Side-chain chemistry at a minibinder interface with a PglD domain protein

A site built largely from loops poses a mixed chemical problem: its exposed backbone groups need hydrogen-bond partners when water is displaced, while its aromatic, aliphatic and charged side chains each call for different neighbours. Here the site belongs to a bacterial PglD N-terminal domain-containing protein, and its partner is an 88-residue minibinder. All structures and outcomes below come from computation, and no affinity has been measured.

Target sequence: MKDMVVVGTALFAEVVRDYFHEYTDYRVRAFACHAQYKDRDEYCGLPIVTIEDLERHHPPGEVDVFVAIGYRKMNKFRQSTYEELKGRGYSFASFIAPNVKTWSSNRFGENVFIFENNVIQPHVHIGNNTILWSGNHIGHHSSIGNHCFISSHVVVSGSCRIGDNCFLGVNSTLHDSLSIGPENLIGAGAVVARDTREREVFVPSATKAFPKTSDQLEF

Starting binder, the initial lead: GEQAKEAIEAARELAKEYKENFKREQDEVGPKEIKELDQELNEFEKALEDFLNGNFDPNNPWQQGFKAHIVKSPEDVRHFFRSLYPFP

A model of the two together, with the target as the first chain:
């Protein structure tokens, strides 16, 4: 049995605790947030401690941490907290759901969380502090950088290189052999068919209804 | 027109919903972050209203996006907004 602290006090942190408790020997002993944002003493029946005072309660070496902060500011709040705790000597938990097949050629960083039903093909590398929600396809020889947030049902085709601090929205698709610059926001349902520069934002158009009704077509 | 009014209302409802979720569901949120979000969403709403009422400013990045994505209906607004302000 291993003790851990989940850093974050929002819904994602609760879900992270649920997954670690359900599938691992980890036991979450506290949630943490920065002092300026602490407005309550408990979350999900566990104490909230401040990140600033974390060593008093849970010294490095006694716990692993997982930074469960969302995608805000292209993941930079999660990145900043992760880097702060790493610089203070904390070790990080990672999670890969039991039904995710991994290969010996895969590489995974620290503070990684991979939900169920992800397909991760051989020679895929996933950086530090990167979150993959449920049901993605990560094609062979693709790499995902540090501090990324991959929503659900995303298709990353083979041989893609995704830079740091990207957000890939639900059901978005990258064509094969693409280089995606850092800090890209790829909106839900977007199909990206070319290399991108840093800090691009992709907003797909909504699908429009066809003027004929279904009973006006030989379908 | 009437479609424009409905689209502007959709934007206001989406912005309100996102602000409530932002306060409740995001970490590292204090008064400064709420103020910055409110200002950005007010700019979005104002730009959309002007655009849909025919007051196009070619230097406004919001309106450039609305034009490029042919934003007209409430459905267009919801899709455009959700692409930029997703929930996890």
């Amino acid at each position: 049995m291993k003790d851990m602290v989940v850093v974050g006090t929002a819904l994602f942190a609760e879900v992270v605790r649920d997954y670690f408790h359900e599938y691992t020997d980890y036991r979450v002993r506290a949630f943490a947030c920065h002092a300026q944002y602490k407005d309550r003493d408990e979350y999900c029946g566990l104490p909230i401690v401040t990140i600033e005072d974390l060593e008093r309660h849970h010294p490095p070496g006694e716990v692993d941490v997982f930074v469960a902060i969302g995608y805000r500011k292209m993941n930079k709040f999660r990145q900043s907290t992760y880097e702060e705790l790493k610089g203070r000597g904390y070790s990080f938990a990672s999670f890969i759901a039991p039904n995710v097949k991994t290969w010996s050629s895969n590489r995974f960083g620290e503070n990684v969380f991979i939900f169920e039903n992800n397909v991760i093909q051989p020679h895929v590398h996933i950086g530090n502090n990167t979150i993959l929600w449920s049901g993605n396809h990560i094609g062979h020889h693709s790499s995902i950088g540090n501090h990324c947030f991959i929503s659900s049902h995303v298709v990353v085709s083979g041989s893609c290189r995704i830079g740091d601090n990207c957000f890939l929205g639900v059901n978005s698709t990258l064509h094969d052999s693409l280089s995606i610059g850092p800090e890209n926001l790829i909106g839900a349902g977007a199909v990206v068919a070319r290399d991108t520069r840093e800090r691009e934002v992709f907003v797909p158009s909504a699908t429009k209804a066809f003027p004929k009704t279904s009973d006006q077509l030989e379908f | 027109g009437e479609q424009a009014k409905e689209a502007i209302e959709a934007a206001r409802e989406l912005a309100k919903e996102y602000k409530e979720n932002f306060k409740r569901e995001q970490d590292e949120v204090g008064p400064k972050e709420i103020k910055e979000l409110d200002q950005e969403l007010n700019e979005f709403e104002k730009a959309l209203e002007d655009f849909l009422n025919g007051n196009f400013d070619p230097n406004n990045p919001w309106q450039q996006g609305f034009k490029a994505h042919i934003v007209k209906s409430p459905e267009d607004v919801r899709h455009f907004f959700r692409s930029l302000y997703p929930f996890p």

The first step gives the Q26K+E28F mutant, which is expected to bind less avidly than the starting design. Binder Lys26 leaves the target's Arg72 for a salt bridge with Asp39, close to the like-charged Arg40. Binder Phe28 packs more widely but lacks the glutamate's hydrogen bonds to target His34 and Arg72. The lost polar contacts may outweigh the new packing, and both mutations are dropped.

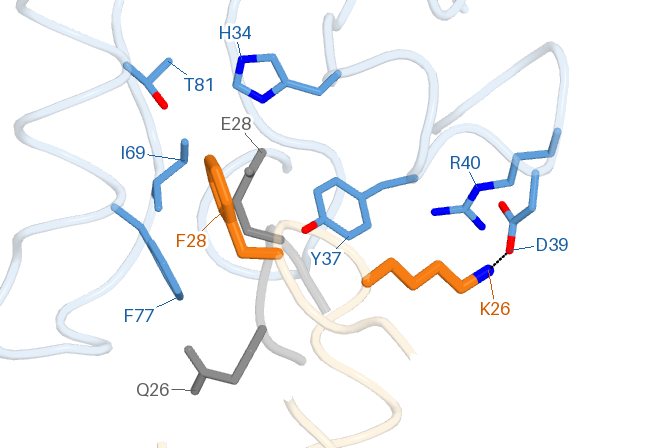
Q26K+E28F near target His34, Tyr37, Asp39 and Arg40, with old side chains gray, new ones orange and target residues blue. Dashes in these pictures mark polar contacts in a single prediction; the text follows the consensus of the predictions, so the two can differ.

With F22W+D27T applied, predicted binding is maintained, and the lead is unchanged. Binder Trp22 still rests against target Arg72. Binder Thr27 gives up a backbone hydrogen bond to that arginine but preserves the one to the target's Thr9 backbone.

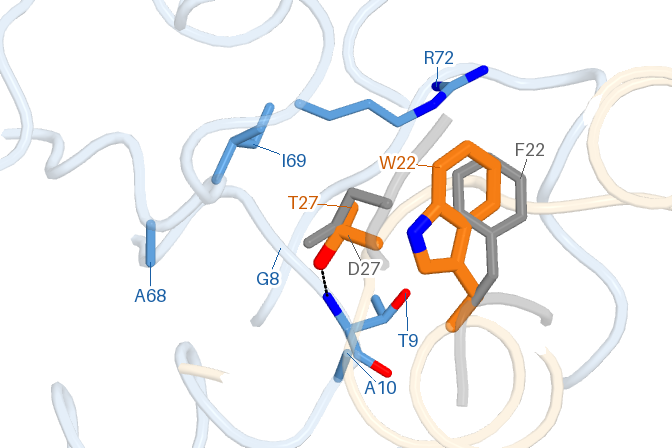
F22W+D27T beside target Gly8, Thr9, Ile69 and Arg72.

For F22M+E28Q+E33D, the computed change in binding is negligible, and none is retained. The binder's Met22 still contacts target Arg72, and its Gln28 still hydrogen-bonds to target His34. Binder Asp33 trades a hydrogen bond to target Tyr37 for a salt bridge with Arg72, perhaps an even exchange.

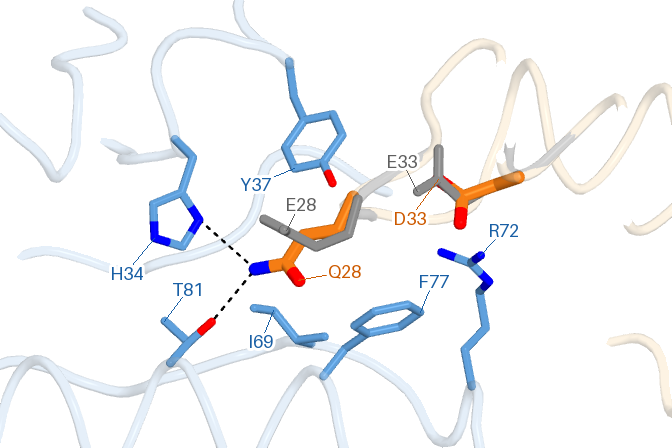
E28Q+E33D with target His34, Tyr37, Arg72 and Thr81.

The D27S+H79F variant is predicted to gain affinity and becomes the current lead. The binder's small Ser27 hydrogen-bonds to the target backbone at Ala10 as well as Thr9. Binder Phe79 loses the histidine's hydrogen bond but still lies along target Pro204, Ser205 and Ala206, where a nonpolar ring may be easier to bury. Either mutation could account for the gain.

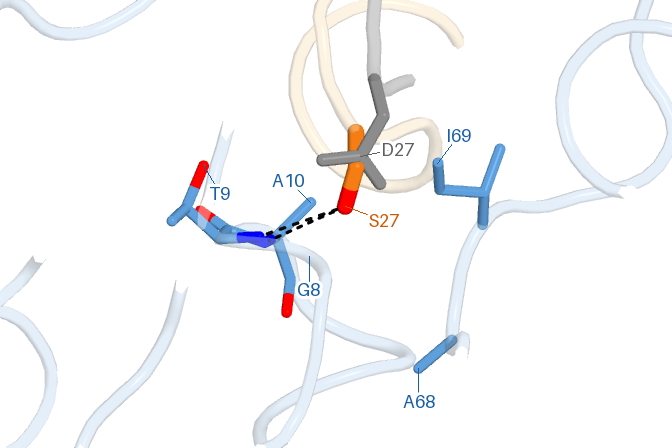
D27S beside target Gly8, Thr9 and Ala10.

Relative to the current lead, Q26F keeps modelled affinity at baseline and is not adopted. The ring contacts target Tyr71 in addition to Arg72. Losses elsewhere may offset this, including the backbone hydrogen bond between binder Ser83 and target Ala188.

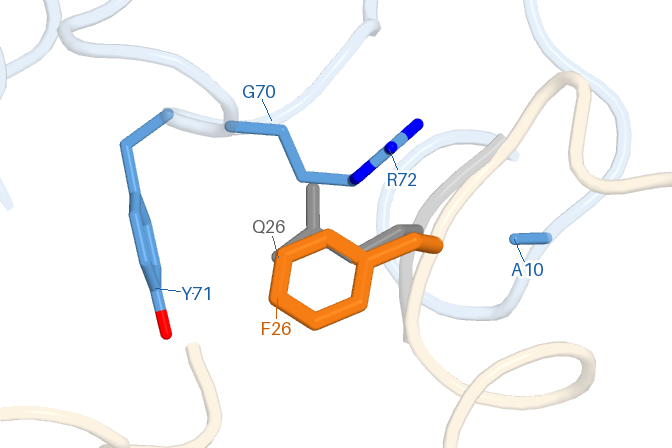
Q26F next to target Tyr71 and Arg72.

Q26W+E33D+L84R counts as a heavy loser in predicted binding and is discarded. Binder Trp26 moves from target Arg72 toward Phe12, Tyr71 and Phe149, while binder Asp33 adds a salt bridge to the arginine. At binder position 84, arginine abandons the leucine's packing against target Val203. A charge plausibly suits that nonpolar patch poorly, although its effect is not isolated.

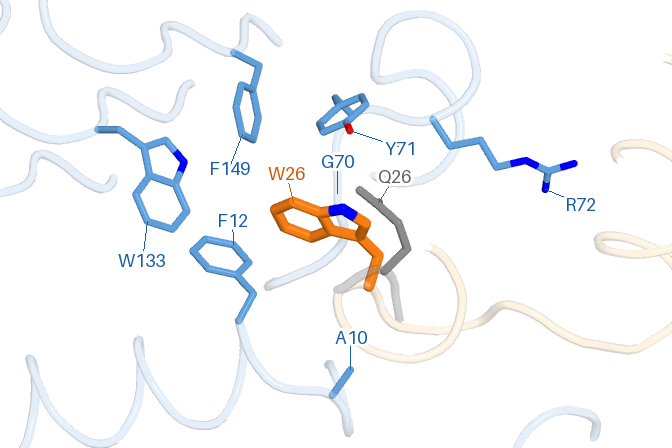
Q26W among target Phe12, Tyr71, Arg72 and Phe149.

The P86S mutant is expected to bind more avidly than the current lead, and replaces it. Serine keeps the backbone hydrogen bond to target Tyr71 but loses the proline's contact with target Phe167. The contacts do not explain the gain; greater backbone freedom is one possibility.

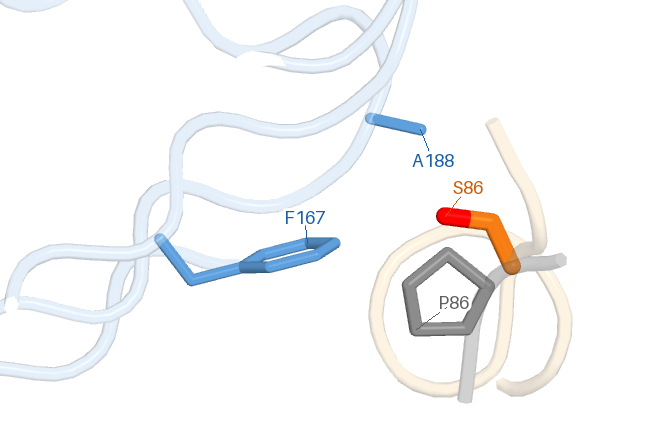
P86S near target Phe167 and Ala188.

With V29I+F79K applied, modelled binding is reduced, so the lead stands. Binder Ile29, like the valine, only grazes target Tyr37 and Arg72. Binder Lys79 reaches target Pro204 and Ala206 but no longer Ser205, suggesting that a flexible, charged chain covers this stretch less well than a ring.

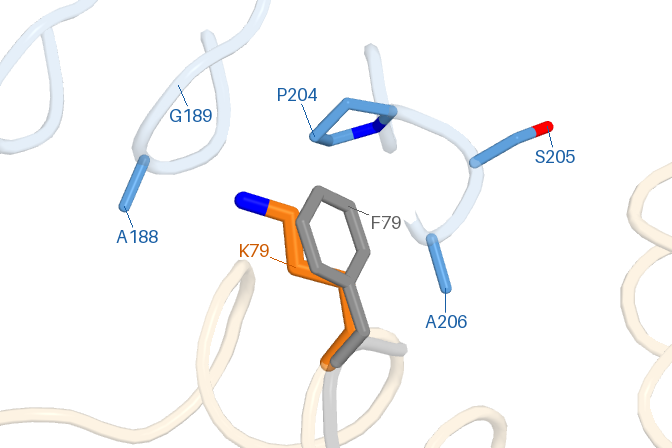
F79K alongside target Pro204, Ser205 and Ala206.

For F22A+F79T, the computed change in binding is a decrease, and the pair is set aside. Binder Ala22 no longer reaches target Arg72, and binder Thr79 retains only target Ala206. Both smaller side chains surrender packing, so either or both may be responsible.

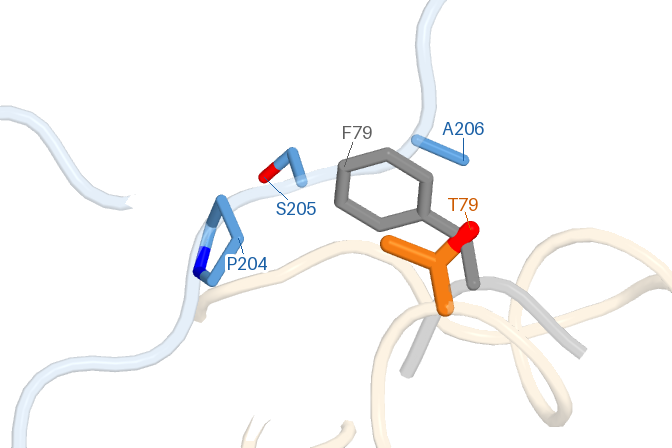
F79T facing target Pro204, Ser205 and Ala206.

The S27L variant is predicted to lose a great deal of affinity and is rejected. Leucine lies against target Gly8, Thr9 and Ile69, but has no hydroxyl to bond with the backbone of Thr9 and Ala10. New salt bridges from binder Glu36 to target Arg72 and Lys73 do not compensate. This single mutation argues for a small polar residue here.

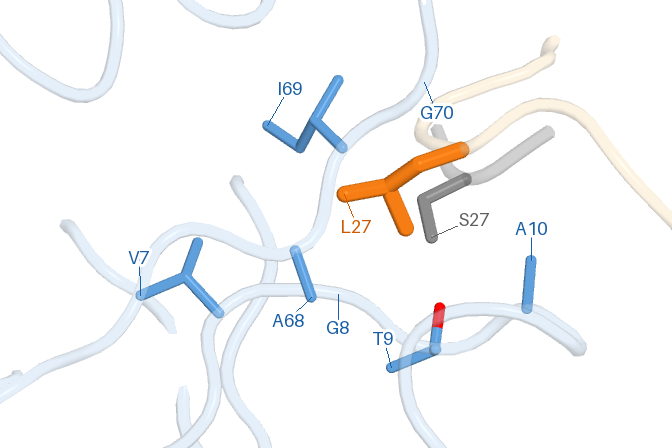
S27L against target Gly8, Thr9, Ala10 and Ile69.

Compared with the current lead, S86N leaves predicted affinity at baseline, and serine stays. Asparagine merely brushes target Tyr71 and Val170, so the lost backbone hydrogen bond to Tyr71 appears dispensable.

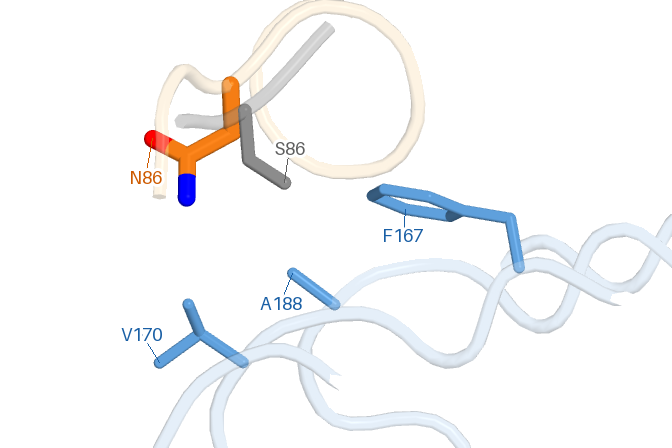
S86N near target Phe167, Val170 and Ala188.

Q3E+E45V can be called neutral for modelled binding and is not carried forward. Both positions lie in binder helices and make no persistent contact with the target before or after mutation.

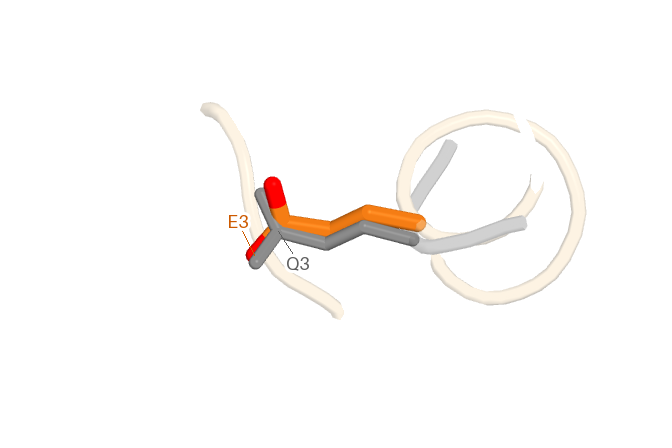
Q3E, with no target residue near enough to be drawn.

The N21R+F22W mutant is expected to bind more avidly and becomes the current lead. In the binder's first helix, Arg21 makes no lasting target contact, while Trp22 takes over the packing against target Arg72. Hydrogen bonds from binder His69 and Ser86 disappear. An indole can pair well with arginine, but F22W brought no gain alongside D27T, so the cause remains uncertain.

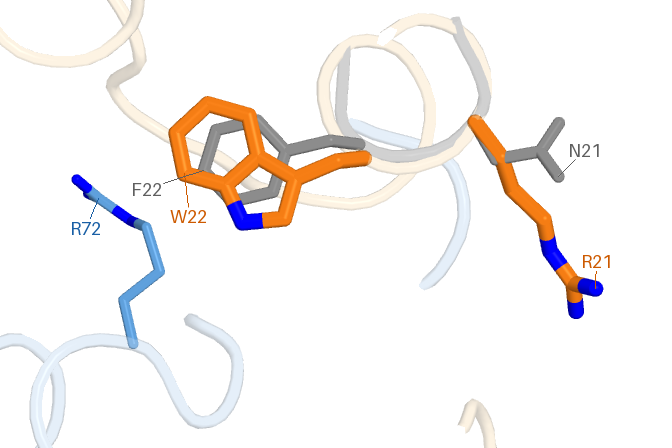
N21R+F22W with target Arg72.

With E25M+H69N+L84W applied, predicted binding is sharply reduced, and all three are dropped. Binder Met25 gains packing against target Leu11, but binder Asn69 leaves target Val203 while hydrogen-bonding to Ser205. The bulky binder Trp84 exchanges target Leu185 for Val201, and binder Gln26 loses its hydrogen bond to target Tyr71. Disturbed packing around the target's Val203 is a plausible cause.

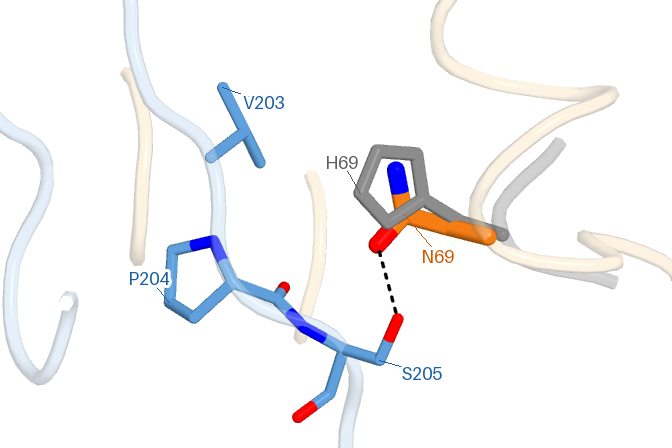
H69N beside target Val203, Pro204 and Ser205.

For R24A+Q26E+S83L, the computed change in binding is a large decrease, leaving the lead in place. Binder Ala24 largely releases target Leu11, and binder Glu26 swaps the hydrogen bond to target Tyr71 for a salt bridge with Arg72. Binder Leu83 adds packing but loses the backbone bond to target Ala188. Its bulk may also displace binder Phe79, which leaves target Pro204, though this step cannot apportion the damage.

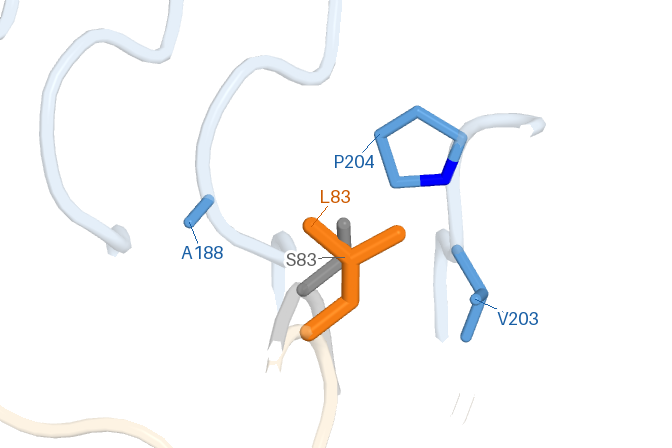
S83L among target Ala188, Val203 and Pro204.

The Y18L+E45V+I70G variant is predicted to gain affinity and takes the lead. None of the new residues contacts the target consistently, and the former binder Tyr18 only skimmed target Tyr71. Elsewhere, binder Glu25 and Gln26 gain packing against target Leu11 and Tyr71 respectively, while binder Arg24 loses a backbone hydrogen bond. The benefit seems indirect and cannot be assigned to one mutation.

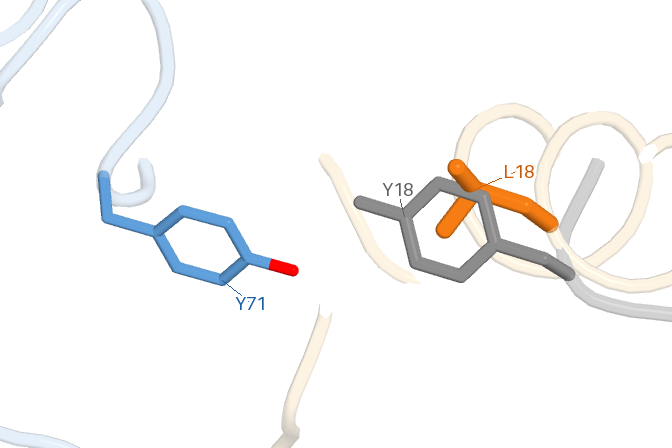
Y18L near target Tyr71.

This design is the best overall, with a confidently modelled interface and predicted binding far better than at the start. It carries Y18L+N21R+F22W+D27S+E45V+I70G+H79F+P86S.

Final binder: GEQAKEAIEAARELAKELKERWKREQSEVGPKEIKELDQELNEFVKALEDFLNGNFDPNNPWQQGFKAHGVKSPEDVRFFFRSLYSFP

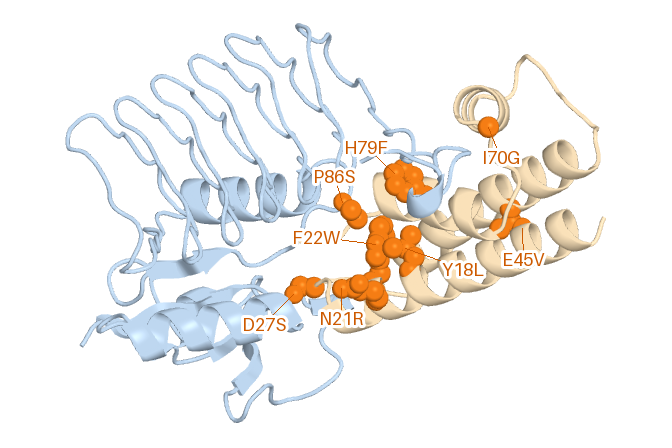
The final complex, with the target pale blue, the binder pale orange and side chains that differ from the start as orange spheres.

The predictions favor a binder that meets this target with a polar loop and a largely nonpolar helical face. In the loop, the clearest preference is a small hydrogen-bonding residue at position 27, such as serine, against the target's Thr9 and Ala10 backbone. Binder position 28 appears to suit glutamate or glutamine, either of which bonds to target His34, and position 26 accepts glutamine or phenylalanine. Nearby, a large side chain at binder position 22 maintains contact with target Arg72.

On the helical face, the favored binder residues are Phe79 along target Pro204 to Ala206, a small Ser83 beside target Ala188, and His69, Phe80 and Leu84 around target Val203. The predictions most directly discourage leucine at binder position 27. With less certainty, because these mutations come in combinations, they also discourage phenylalanine at 28, lysine or threonine at 79, added bulk at 83, and charged or oversized residues at 84.